The target was a cupin from Actinomycetes, possibly a single domain of the protein.

Target sequence: MFTYAFFVPAGVWDPPHHHCADVHLIVLSGELRLGIGEEFTPSAAETFPSGRFLHVPAGRAHFDGAEVDTVLIGTAVGPWSTEYVSSAWAEGG

Starting binder sequence: SGPRMYPITLKQLAKFMKDMSEAGKKDLSDEEKKEEMRDIIYEFFEDIGMDENDFSDATINNMVEDLFKMFN

Folding the sequences together gives this model.
Amino acid sequence: MFTYAFFVPAGVWDPPHHHCADVHLIVLSGELRLGIGEEFTPSAAETFPSGRFLHVPAGRAHFDGAEVDTVLIGTAVGPWSTEYVSSAWAEGG
Amino acid sequence: SGPRMYPITLKQLAKFMKDMSEAGKKDLSDEEKKEEMRDIIYEFFEDIGMDENDFSDATINNMVEDLFKMFN
């Protein structure tokens, strides 16, 4: 298990992806935008202001970003990986 | 540019949280508490190796306001 600070610059988004491990986060400052699913729909993202806790289960596809500079504190166990949702979605879309 | 991850120790995090909690409990004006919280944030960023080019004064100002609400 390791602990980290994660800085998300304003206007930066990560398209739909998942991780091989559970992610536990606290929003230390700013606002995290996060939505669940395999389609990139930022307008549907939930808003997590400072002080909020969230858990993204291993394998759960999500997309996330920030409208203002955001600082997160998080923990994860084991090797870290990020797998983006298949390019087949981009071809169909 | 993109998001950056900074590995931290529990000791670094605990010191940061302890210093913030102590600052919020002081018999000081709101502005004096915020000045102390600003110093604590800069010390934390330096401790964890955050590059000064990765954040702005606006980032620090917002963080002071958020932490003041959290710890006051």
């Amino acid at each position: 298990m390791f602990t980290y600070a994660f800085f998300v610059p304003a206007g930066v988004w990560d398209p739909p992806h998942h991780h091989c491990a559970d992610v536990h986060l606290i929003v230390l400052s700013g606002e995290l935008r996060l939505g669940i699913g395999e389609e990139f729909t930022p307008s549907a993202a939930e808003t997590f202001p400072s002080g909020r806790f969230l858990h993204v289960p291993a394998g759960r596809a999500h997309f996330d970003g920030a409208e203002v500079d955001t600082v997160l504190i998080g923990t994860a166990v084991g090797p870290w990986s990020t797998e983006y949702v298949s390019s087949a979605w981009a071809e169909g879309g | 540019s993109g998001p950056r991850m900074y590995p931290i120790t529990l000791k670094q995090l605990a010191k940061f949280m302890k210093d913030m909690s102590e600052a919020g409990k002081k018999d000081l004006s709101d502005e004096e508490k915020k000045e102390e919280m600003r110093d604590i944030i800069y010390e934390f960023f330096e401790d964890i190796g955050m590059d000064e080019n990765d954040f702005s004064d606006a980032t620090i100002n917002n963080m002071v306001e958020d932490l003041f609400k959290m710890f006051n």

Every structure and every effect on binding described here came from computation, not experiment.

## Design 1: P3M

The predicted change in binding for P3M was an increase. In the loop before the binder's strand, Pro3 had rested against the target's Phe6 and Val12. Methionine kept both and also reached Val8, Trp13 and Asp14, so its long, flexible side chain probably covered this largely nonpolar patch better. This design became the running best.

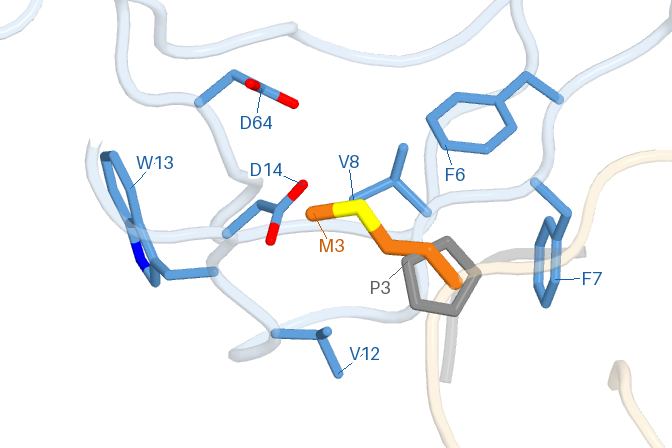
P3M beside target Phe6, Val8, Val12, Trp13 and Asp14, with the old side chain in gray, the new one in orange and target residues in blue. The close-ups each come from a single predicted structure, whose polar contacts are dashed; the description keeps to bonds found in a majority of the models.

## Design 2: S1V+M3G+I48T+M70Q

Carrying S1V+M3G+I48T+M70Q, the binder was predicted to bind more weakly than the running best. Gly3 only grazed the patch that methionine had covered, and Val1 made little contact. Thr48 lost a faint touch on target Ala5, while position 70 shifted from target Ser50 to Gly51. Losing the Met3 side chain was a plausible cause, though it was not tested alone.

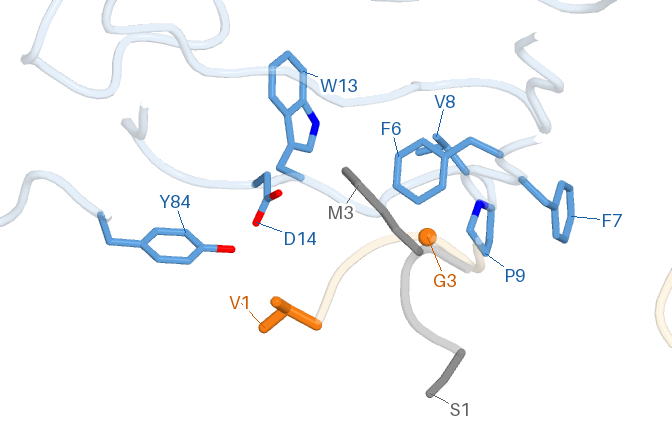
M3G and S1V, with target Phe6, Val8, Trp13, Asp14 and Tyr84.

## Design 3: L13M

The modelled interface for L13M was likely worse than that of the running best. Leucine and methionine both met the target's Ile73 from the binder's first helix, so the contacts did not explain the drop. Branched leucine may simply have fitted the space more snugly.

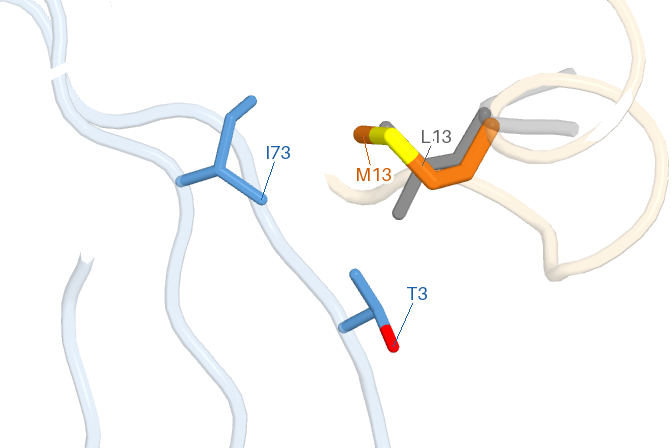
L13M, with target Thr3 and Ile73.

## Design 4: P7M+L13Q+M63V+D66N

The P7M+L13Q+M63V+D66N variant underperformed the running best in predicted binding. Met7 gained a contact with target Phe2, but polar Gln13 left Ile73, and the shorter Val63 kept Leu28 while losing Ser29. Asp66 had hydrogen-bonded to target Ser29 and the Gly30 backbone; asparagine bonded to Ser50 and the Leu28 backbone instead. The binder's Phe16 also came away from Leu28, and its Thr59 from Asp69. No one substitution could be blamed for such scattered losses.

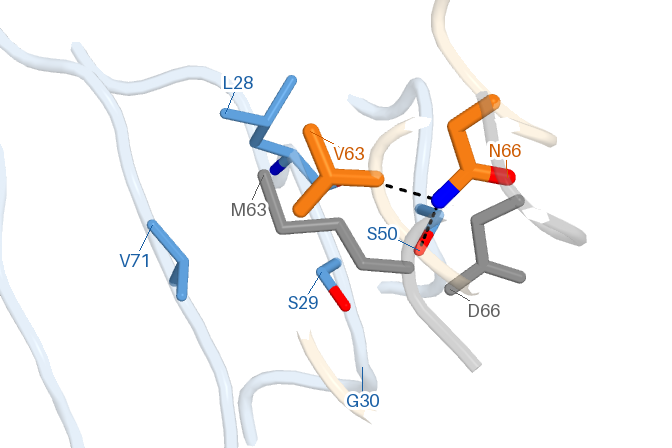
D66N and M63V, with target Leu28, Ser29, Gly30, Ser50 and Val71.

## Design 5: S56T

For S56T, the computed effect on binding was an increase. Position 56 lay in a loop before the binder's third helix, and neither residue made steady contact with the target. Threonine's extra methyl group may have steadied the loop, but the contacts offered no explanation. S56T joined P3M in the running best.

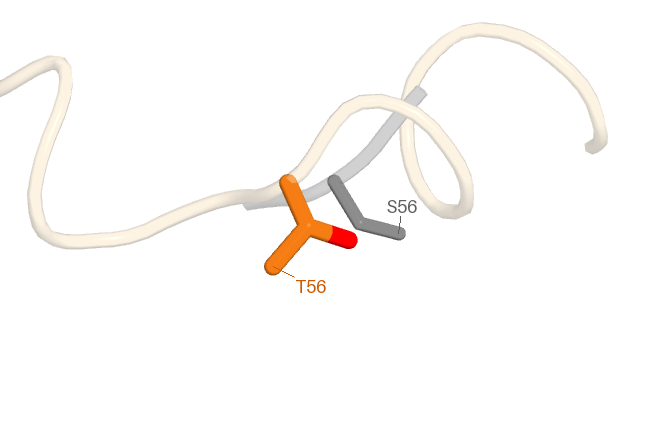
S56T, with no target residue close enough to be drawn.

## Design 6: R4K+A23V+N62R+L67V

With R4K+A23V+N62R+L67V, the binder formed a stronger predicted interaction than the running best. Lys4 preserved the backbone hydrogen bond to target Phe7, and position 23 stayed clear of the target. On the third helix, Asn62 had only brushed Ser29, whereas the longer arginine lay against Val68. Val67 drew back from target Leu28, and the binder's Asp66 gained a hydrogen bond to Ser50. The new contacts may have outweighed that retreat, but the credit could not be divided. All four substitutions were carried forward.

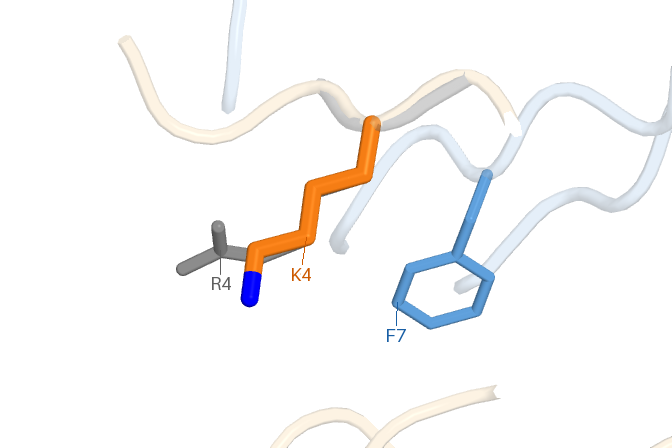
R4K, with target Phe7.

## Design 7: L13M

On this updated binder, L13M gave a computed interface that was likely worse than the running best's. Methionine again kept the contact with target Ile73. Elsewhere, the binder gained contacts from Ile8 to Ala5 and Phe55 to Phe7, and lost those from Met5 to Trp80 and Thr59 to Phe7. A drop in two backgrounds suggested that shape mattered here as well as hydrophobicity.

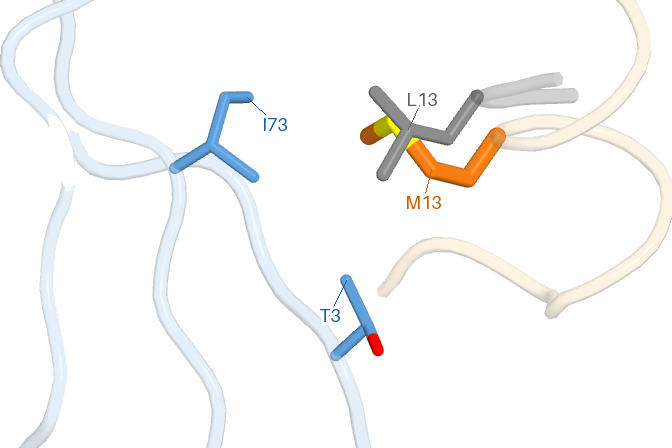
L13M, with target Thr3 and Ile73.

## Design 8: R62Y

The R62Y variant's predicted binding fell far below that of the running best. Tyrosine retained arginine's contact with target Val68 and added Gly30, but the binder's Asp66, one helical turn away, lost its hydrogen bond to Ser50. The rigid ring may have unsettled that polar site. The swap also removed a positive charge near the target's Asp69, although no salt bridge had been seen there.

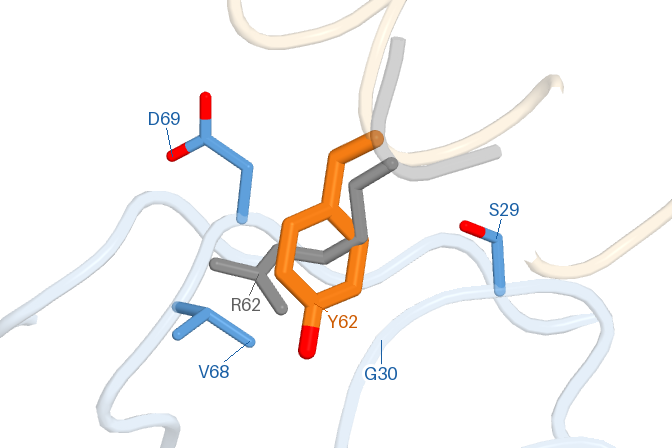
R62Y, with target Ser29, Gly30, Val68 and Asp69.

## Design 9: V67Y

V67Y brought a large decrease in predicted binding. Val67 had made only light contact with target Leu28, and with tyrosine the binder could not be placed reliably on the target. Since both leucine and valine had been accommodated, a bulky ring with a polar tip was probably too much for this spot.

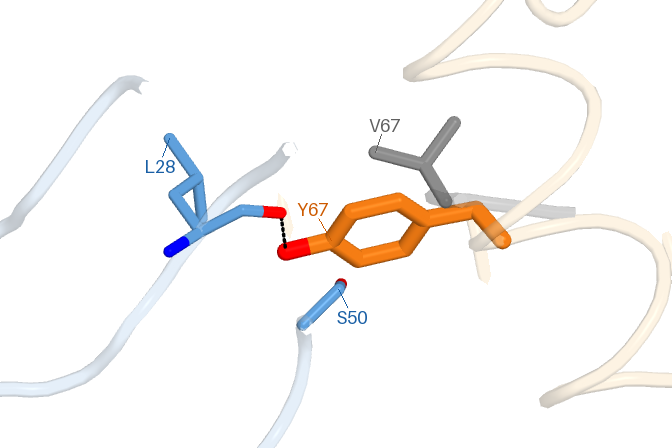
V67Y, with target Leu28 and Ser50.

## Design 10: I8W+L13F+F16Q+D66G

Carrying I8W+L13F+F16Q+D66G, the binder was expected to bind far more weakly than the running best, and its position on the target became uncertain. Larger rings replaced Ile8, which had lain against target Thr3 and Tyr4, and Leu13, which had met Ile73. Polar glutamine replaced the ring beside Leu28, and glycine removed the side chain that bonded to Ser29, Gly30 and Ser50. Any of these could have contributed.

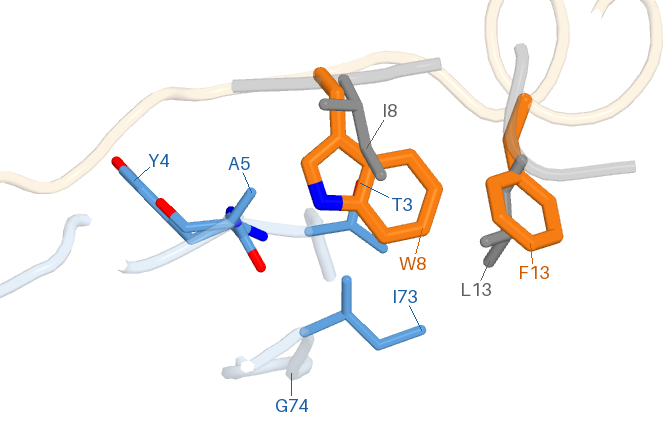
I8W and L13F, with target Thr3, Tyr4, Ala5, Ile73 and Gly74.

## Design 11: D66E

The modelled interface for D66E was likely poorer than that of the running best. Glutamate kept the charge and the hydrogen bonds to target Ser29 and the Gly30 backbone, but lost the one to Ser50. On the same helix, Thr59 lost target Phe7 and Met63 lost Leu28. One extra methylene apparently sufficed to disturb how the helix sat.

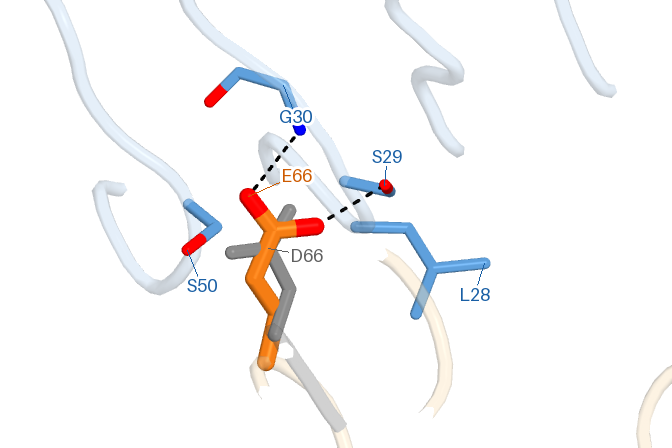
D66E, with target Leu28, Ser29, Gly30 and Ser50.

## Design 12: G2I+I48L+T59S+M70Q

The G2I+I48L+T59S+M70Q variant underperformed the running best by a wide margin in predicted binding. Positions 2 and 48 stayed at the fringe of the interface. Ser59 kept the hydrogen bond to target Asp69 but, lacking threonine's methyl, no longer met Phe7. Gln70 traded methionine's packing against Leu28 for a bond to its backbone and a contact with Gly51, and binder Met63 lost Leu28 too. Thinner nonpolar cover over Leu28 may have mattered, though no substitution was isolated.

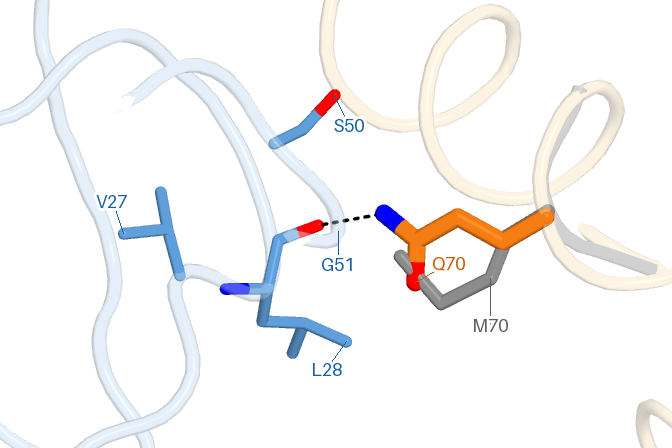
M70Q, with target Val27, Leu28, Ser50 and Gly51.

## Design 13: M5Q

Predicted binding was essentially unchanged by M5Q. On the binder's strand, glutamine kept methionine's contacts with target Tyr4 and Phe6 but lost Trp80. The binder's Met3 also lost Val12, Trp13 and Asp14, while its Tyr6 and Pro7 gained packing against Ala5 and Tyr4. These shifts may have cancelled out, and the running best kept Met5.

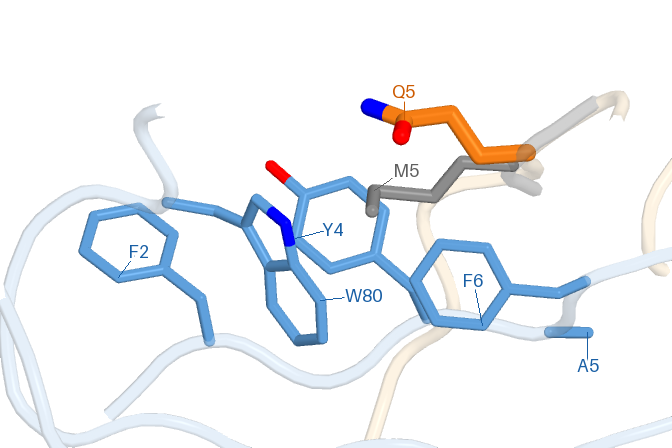
M5Q, with target Phe2, Tyr4, Ala5, Phe6 and Trp80.

## Design 14: M3P+K4R+S21A+F44W

With M3P+K4R+S21A+F44W, the predicted interaction was weaker than that of the running best. Pro3 touched target Phe6, Pro9 and Val12 but gave up Val8, Trp13 and Asp14. Arg4 kept the backbone bond to Phe7, and position 21 remained away from the target. On the second helix, Trp44 packed against Leu28 and Ile73, where phenylalanine had only skimmed Ile73. The result fitted the earlier preference for Met3, but left tryptophan's own effect unknown.

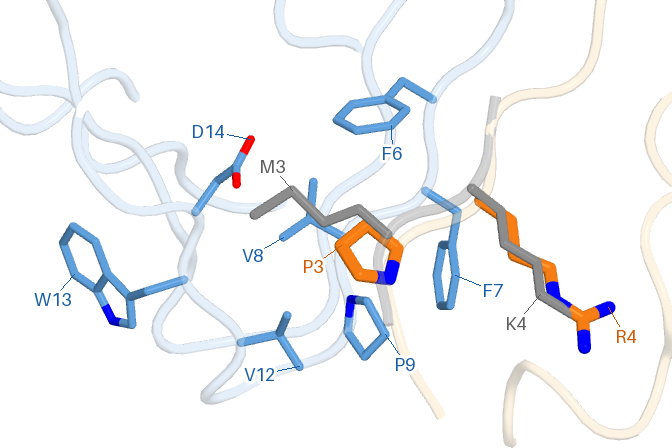
M3P and K4R, with target Phe6, Phe7, Val8, Pro9, Val12, Trp13 and Asp14.

## Design 15: D66L

The computed interface for D66L was likely far worse than that of the running best, and no dependable binding arrangement emerged. Leucine is close to aspartate in shape, but its side chain cannot accept hydrogen bonds from target Ser29, Ser50 or the Gly30 backbone. Together with D66E, this suggested that the site needed both polarity and the right reach.

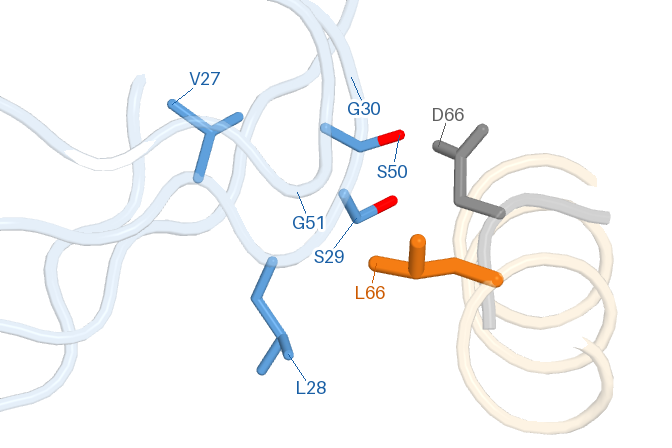
D66L, with target Val27, Leu28, Ser29, Gly30, Ser50 and Gly51.

## Design 16: F16Y

The F16Y variant trailed the running best badly in predicted binding. Both rings packed against target Leu28, so the contacts did not account for the loss. One possibility was that the added hydroxyl sat in nonpolar surroundings without a hydrogen-bonding partner.

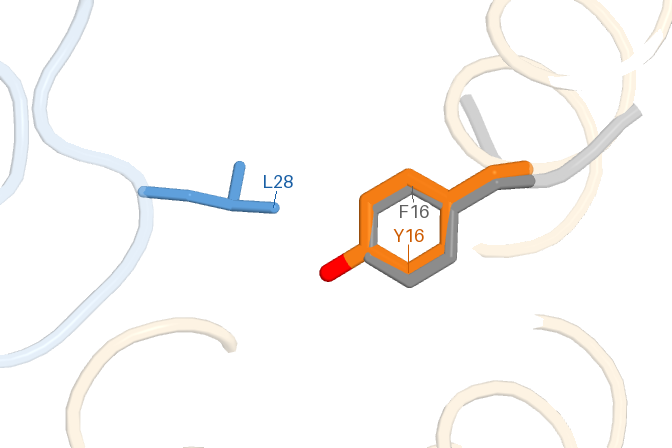
F16Y, with target Leu28.

## What this target wants

The overall best was design 6, carrying P3M+R4K+A23V+S56T+N62R+L67V. Its predicted binding was far better than that of the starting binder, and its interface was modelled with confidence.

Final binder sequence: SGMKMYPITLKQLAKFMKDMSEVGKKDLSDEEKKEEMRDIIYEFFEDIGMDENDFTDATINRMVEDVFKMFN

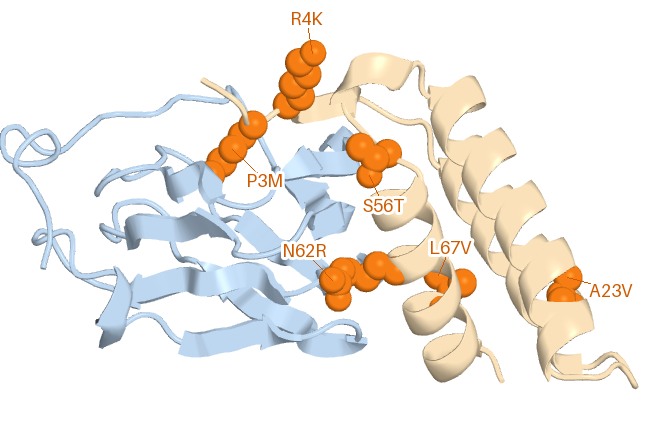
The final complex, with the target in pale blue, the binder in pale orange and side chains that differ from the start as orange spheres.

The predictions favored a binder that paired with the target's strand, through backbone hydrogen bonds from Lys4, Tyr6 and Ile8 to target Phe7, Ala5 and Thr3. Just before this pairing, they preferred long, nonpolar methionine to proline at position 3, against the patch around target Phe6 and Val12. Position 5 accepted either methionine or glutamine.

Over target Ile73 and Leu28, they favored closely fitted nonpolar side chains: Leu13 against the former, and Phe16, Met63 and Met70 against the latter, with compact Val67 nearby. Next to this patch, the clearest preference was for Asp66, a short hydrogen-bond acceptor facing target Ser29, Gly30 and Ser50. The best design also placed Thr59 against Phe7 and Asp69, set flexible Arg62 against Val68, and kept Thr56 away from direct contact.

The changes to avoid, according to the predictions, were tyrosine at binder positions 16, 62 or 67, methionine at 13, and a longer or nonpolar residue at 66. Even conservative substitutions that kept their target partners could lower predicted binding.